# Reshaping a nanobody against an ImmA/IrrE family metallo-endopeptidase

The starting design was a 122-residue nanobody that rested its CDR2 and CDR3 loops on an ImmA/IrrE family metallo-endopeptidase from Bacillaceae. The target sequence may cover just one domain.

Target: MIPKQVKVAGLNYVVEEKPYVGINNNKNFLGACDYDQTTIEILENISDERKEEVFVHELTHAIFEAAGYDEQDEEMINRLGKVLNQVLKDNPNMLSERKSPPELETGGETVKAIQKSLLEAERKEARIKGMR

Starting nanobody: QVQLVESGGGSVQPGESLRLSCQASGRNSNLDTMAWYRQAPGKQRELVARIFSDGETKYGDSAWGRFTISRDNTRNTVYLQMTSLNVEDTAVYYCNGLRYDEDDPNSYDQYWGRGTQVTVSS

All structures and binding changes here were computed, and none was observed experimentally. Numbering runs sequentially along each chain rather than by an antibody scheme. Residues belong to the nanobody unless marked as the target's.

In CDR3, N106 and Y108 formed backbone hydrogen bonds with target L30 and N28, respectively. Y108 also lay against target F29, L30 and L43, Y100 against target L30, I46 and R50, and P105 against target N78. In CDR2, R50 met target N45, F52 covered target I46 and S47, and K58 formed a salt bridge with target D48.

Each candidate was built on the parent, the best design up to that point.

## E102D/Q110D

With E102D/Q110D, recognition of the target was predicted to improve. Position 102 had no lasting contact before or after, and position 110 went from brushing target N28 and N45 to brushing target Y20 and N28. P105 gained a backbone hydrogen bond to target R50, so the benefit may have been indirect. This candidate became the parent.

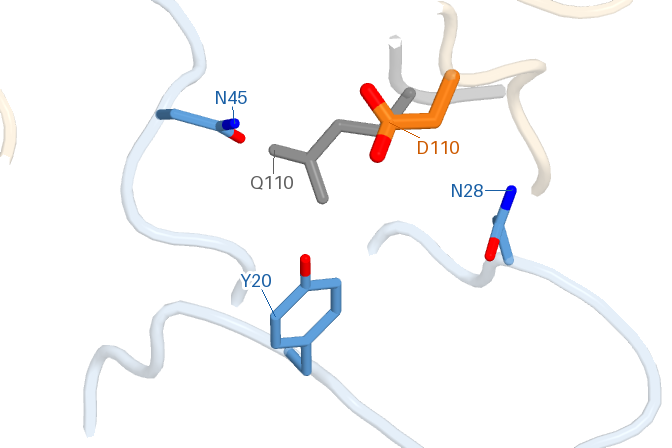
Q110D near target Y20, N28 and N45, with the old side chain gray, the new one orange and target residues blue. In every panel, a dashed line is a polar contact in that particular model; the description keeps to bonds found in a majority of the models.

## K58H/L98S/S107Y/Y108V

K58H/L98S/S107Y/Y108V was flagged for a large predicted affinity loss. The candidate could not be placed reliably, so only the old contacts offered clues. Valine lacks the reach of Y108's ring across target N28, F29, L30 and L43, and histidine is a poor substitute in K58's salt bridge. Either could have mattered. The parent stayed.

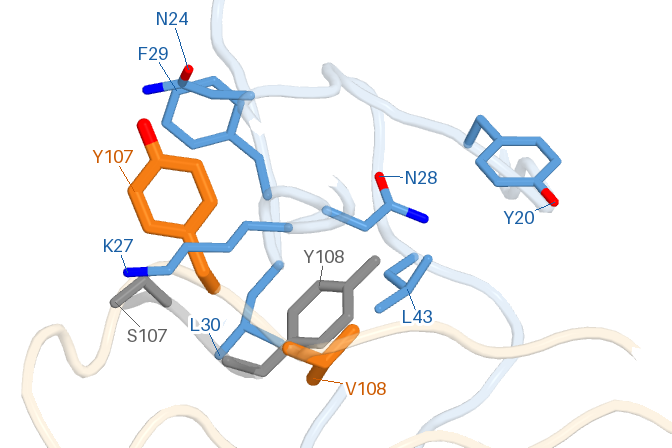
Y108V and S107Y beside target K27, N28, F29, L30 and L43.

## F52A/L98Y/Y100L/D109N

For the F52A/L98Y/Y100L/D109N variant, predicted binding deteriorated sharply. No trustworthy complex emerged. F52 and Y100 had both leaned on target I46, and removing both rings while enlarging nearby L98 plausibly spoiled the fit there. The changes were dropped.

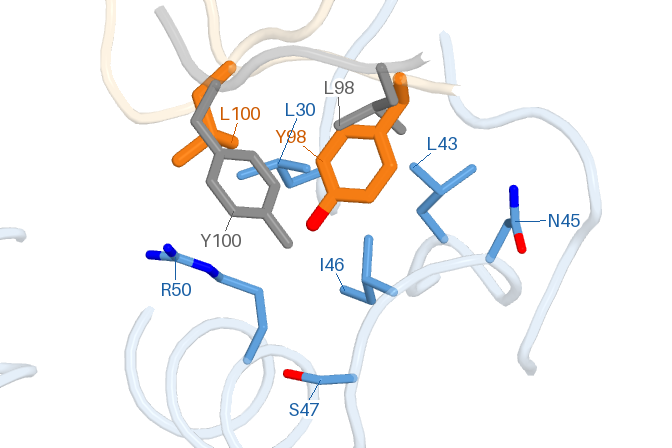
Y100L and L98Y with target L30, L43, N45, I46 and R50.

## R50W/L98Y

The likely effect of R50W/L98Y was weaker predicted binding. R50 had rested on target N45, while L98 grazed target L43, N45 and I46. Two bulky aromatics may have crowded this spot, though the new arrangement was uncertain. Neither was kept.

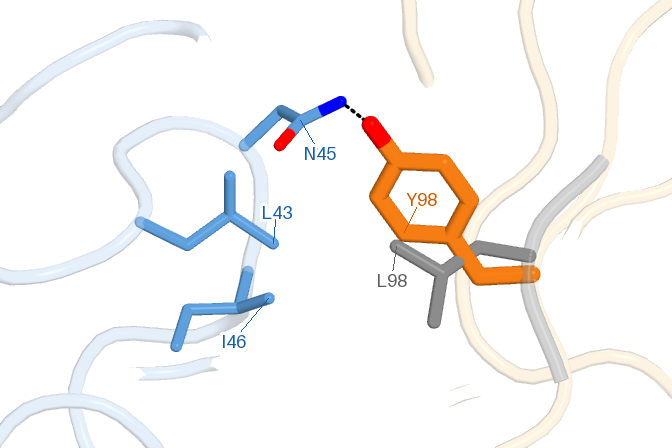
L98Y beside target L43, N45 and I46.

## P105L/S107P

Introduced together, P105L/S107P compromised the computed affinity. P105 had contacted target R50 and N78, and S107 target K27. Proline restricts the backbone, so relocating it may have distorted the stretch that pairs with the target. No dependable structure confirmed this, and the parent stood.

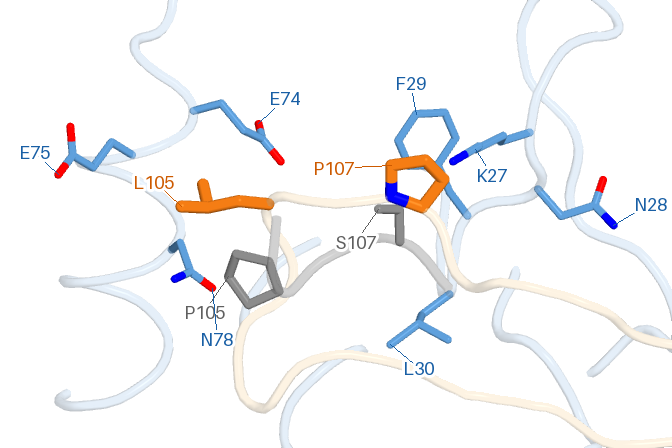
P105L and S107P with target K27, N28, F29, E74, E75 and N78.

## R50T/Y108H

With R50T/Y108H, recognition was expected to deteriorate. The binding geometry was left unresolved. Threonine may have fallen short of target N45, and histidine offers less hydrophobic surface than tyrosine for target F29, L30 and L43. Both were discarded.

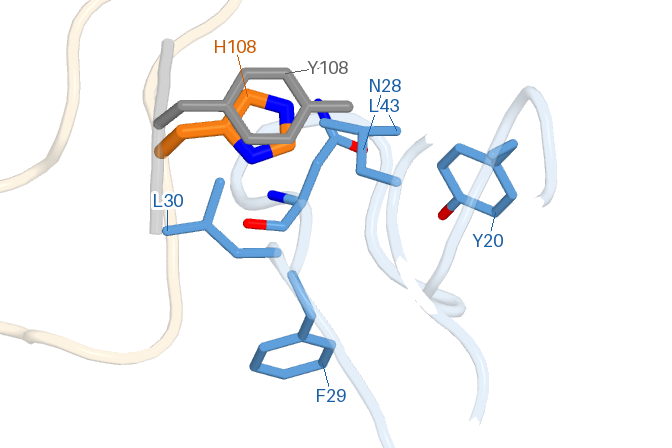
Y108H among target N28, F29, L30 and L43.

## F52I/L98N/Y100N/Y108S

F52I/L98N/Y100N/Y108S drew a prediction of lower affinity. It removed the rings covering target L30, L43 and I46 and brought in mostly small polar groups, which generally suit such greasy surfaces poorly. The new contacts could not be established, and the parent remained.

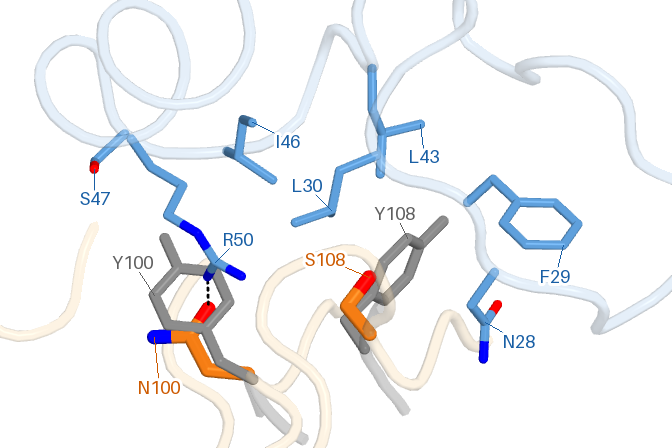
Y108S and Y100N near target F29, L30, L43, I46 and R50.

## Y100F/S107Y

For Y100F/S107Y, modelled binding persisted about unchanged. F100 kept tyrosine's contacts with target L30, I46 and R50, suggesting the hydroxyl mattered little in this parent. Y107 extended from target K27 onto N28 and F29, but D104 lost its salt bridge with target K27, perhaps cancelling any gain. The pair was not adopted.

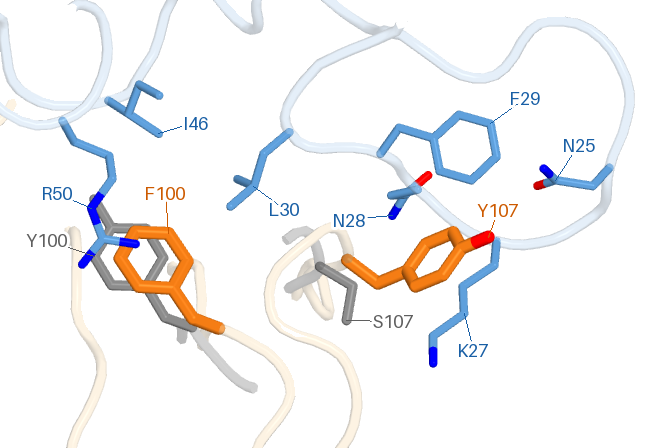
Y100F and S107Y with target K27, N28, F29, L30, I46 and R50.

## Y100I/D104P

The predicted effect of Y100I/D104P was stronger binding. I100 held target L30 and R50 but released target I46, against which L98 now settled. P104 gave up the salt bridge yet lay against target K27 and F29, possibly stiffening the loop as well.

Elsewhere, T33 gained a hydrogen bond to the backbone of target N45 and F52 reached the same residue, while P105 lost its bond to target R50. Neither change could be credited alone, and both entered the parent.

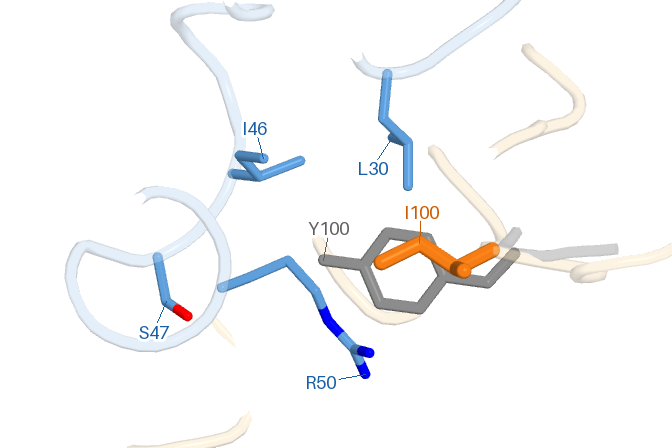
Y100I beside target L30, I46, S47 and R50.

## D32W/K58Y/I100Y/S107H

Once introduced, D32W/K58Y/I100Y/S107H cut the computed affinity severely. No credible placement was found. Tyrosine had fitted position 100 earlier, so suspicion fell more on the other changes, such as a bulky tryptophan replacing the acidic D32 beside target R50. The set was dropped.

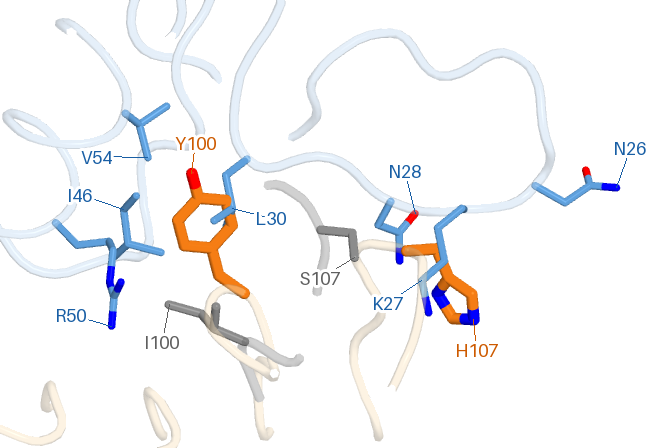
I100Y and S107H, laid onto the parent's pose, near target K27, N28, L30, I46 and R50.

## E56N/L98V/I100N/P105R

With E56N/L98V/I100N/P105R, recognition was predicted to deteriorate greatly. On paper, E56N removed a repulsion with target D48, and R105 offered a positive charge near target E74. However, the hydrophobic side chains touching target I46 and L30 became smaller or polar, and a proline vanished. Those costs may have dominated, though the complex was too uncertain to tell. The parent was retained.

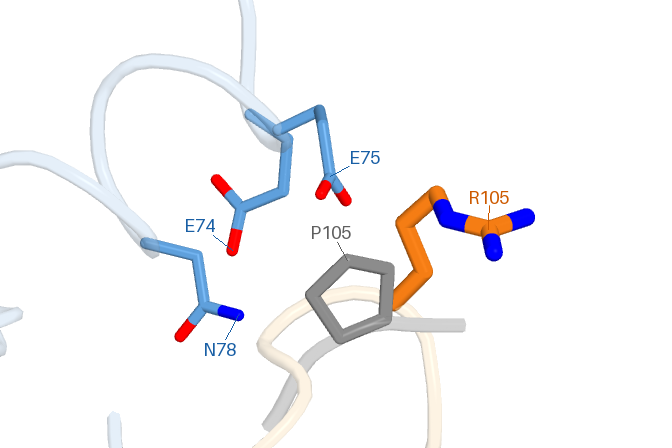
P105R, laid onto the parent's pose, beside target E74, E75 and N78.

## L31F/T33S/S53I/E56D

L31F/T33S/S53I/E56D was flagged for a predicted affinity gain. The changed residues explained little: F31 made no persistent contact, S33 preserved the bond to target N45, I53 only skimmed target S47, and D56 still faced the like-charged target D48.

Their neighbours may have benefited instead. D32 gained a hydrogen bond to the backbone of target S47, L98 closed onto target N45, and K58 no longer sat near the like-charged target K51. All four changes carried forward.

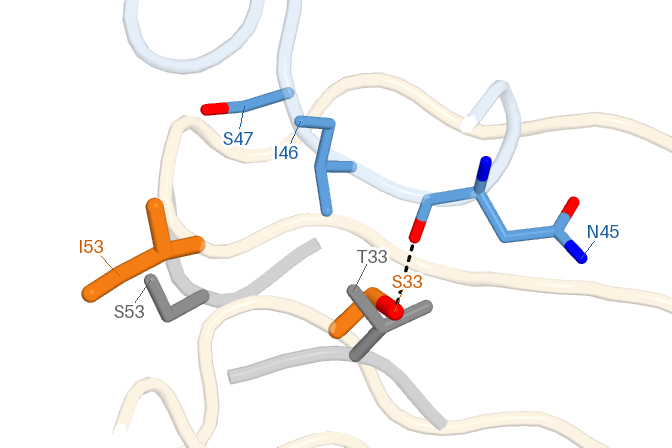
T33S and S53I along target N45, I46 and S47.

## N28I/L98I/R99Y/I100Y

For the N28I/L98I/R99Y/I100Y variant, computed binding improved. The restored Y100 covered target L30 and R50 and now hydrogen-bonded to target K82, which isoleucine's side chain cannot do. That bond may have outweighed I98's looser contact with target N45 and I46, and P104's departure from target F29. I28 and Y99 had no stable target contacts, though indirect effects remained possible. This became the parent.

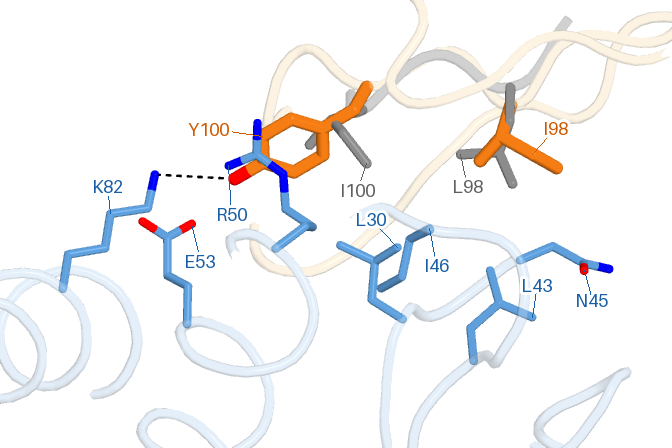
I100Y and L98I with target L30, L43, N45, I46, R50 and K82.

## P105Q/N106G

The expected effect of P105Q/N106G was much weaker binding. G106 kept the backbone bond to target L30 but lost asparagine's contact with target H57 and its hydrogen bond to target E58. Q105 shifted from target E75 and N78 to E74.

Both changes add flexibility, which may explain the wider disturbance: D32, Y100 and D102 lost hydrogen bonds to target S47, K82 and N78, respectively. D102 gained a salt bridge with target R50 but also approached the like-charged target E53. The pair was rejected.

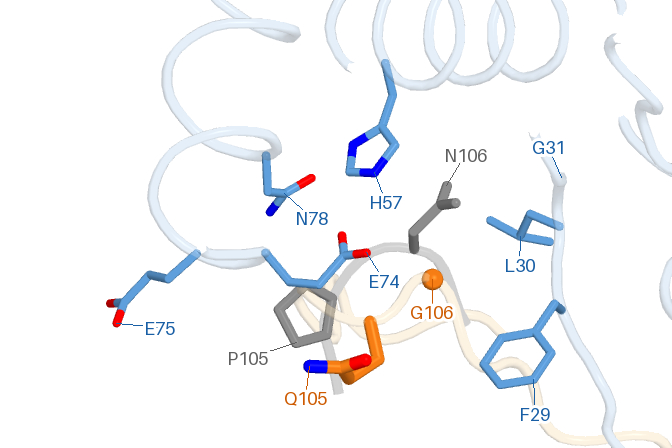
N106G and P105Q near target L30, H57, E74, E75 and N78.

## I98L/Y100F/D109Y/D110Y

Introduced into the parent, I98L/Y100F/D109Y/D110Y greatly reduced the predicted affinity. L98 regained close contact with target N45 and I46, and Y109 reached target K27, while Y110 only grazed the surface. F100 kept its packing but lost the bond to target K82. That bond was absent from the earlier parent that tolerated phenylalanine, which might explain the difference, although losing both aspartates could also have contributed. The parent stayed.

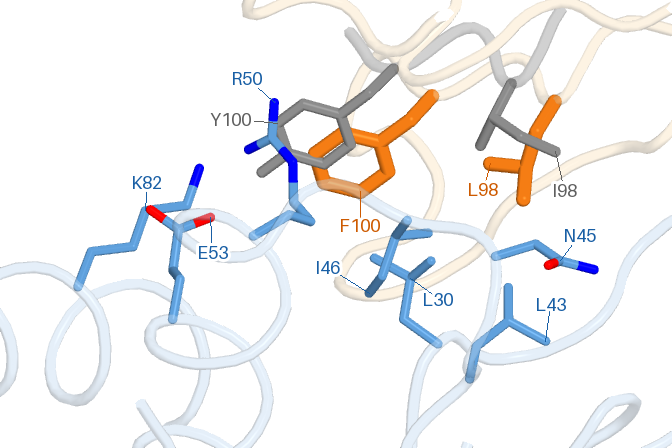
Y100F and I98L with target L30, N45, I46, R50 and K82.

## What this target wants from a binder

The best design was the N28I/L98I/R99Y/I100Y candidate, with a confidently modelled interface and far better predicted binding than the start. Overall it carried N28I/L31F/T33S/S53I/E56D/L98I/R99Y/E102D/D104P/Q110D, with position 100 back at tyrosine.

Final nanobody: QVQLVESGGGSVQPGESLRLSCQASGRISNFDSMAWYRQAPGKQRELVARIFIDGDTKYGDSAWGRFTISRDNTRNTVYLQMTSLNVEDTAVYYCNGIYYDDDPPNSYDDYWGRGTQVTVSS

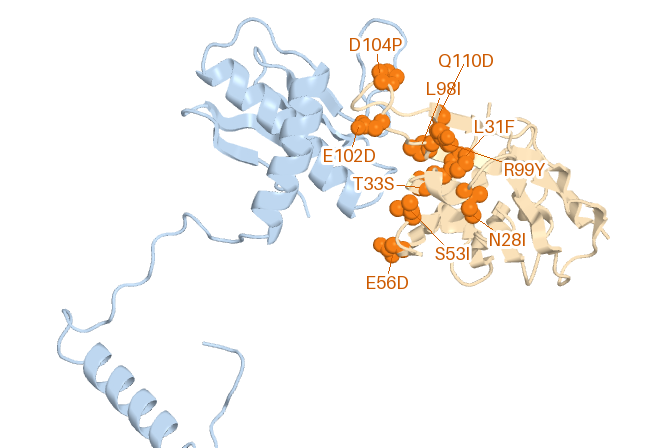
The final complex, with the target pale blue, the nanobody pale orange and side chains that differ from the start as orange spheres.

The predictions favored a CDR3 whose backbone paired with target N28 and L30. Around that pairing, they favored an aromatic Y108 over target F29, L30 and L43, a polar N106 reaching target H57 and E58, and prolines at 104 and 105. Position 100 suited a sizeable hydrophobic side chain against target L30 and R50, with tyrosine also able to reach target K82.

Along target N45 to S47, the favored designs had leucine or isoleucine at 98, an aromatic F52, the long R50 and a small hydroxyl-bearing residue at 33. Aspartates complemented the target's positive charges, with D32 pairing with target R50 and D102 with target K82.

The predictions disfavored candidates that shrank F52 or Y108, replaced P105 or N106, put asparagine at 100, or put tyrosine or a small polar residue at 98. Every candidate combined several changes, so these preferences remain inferences about individual positions.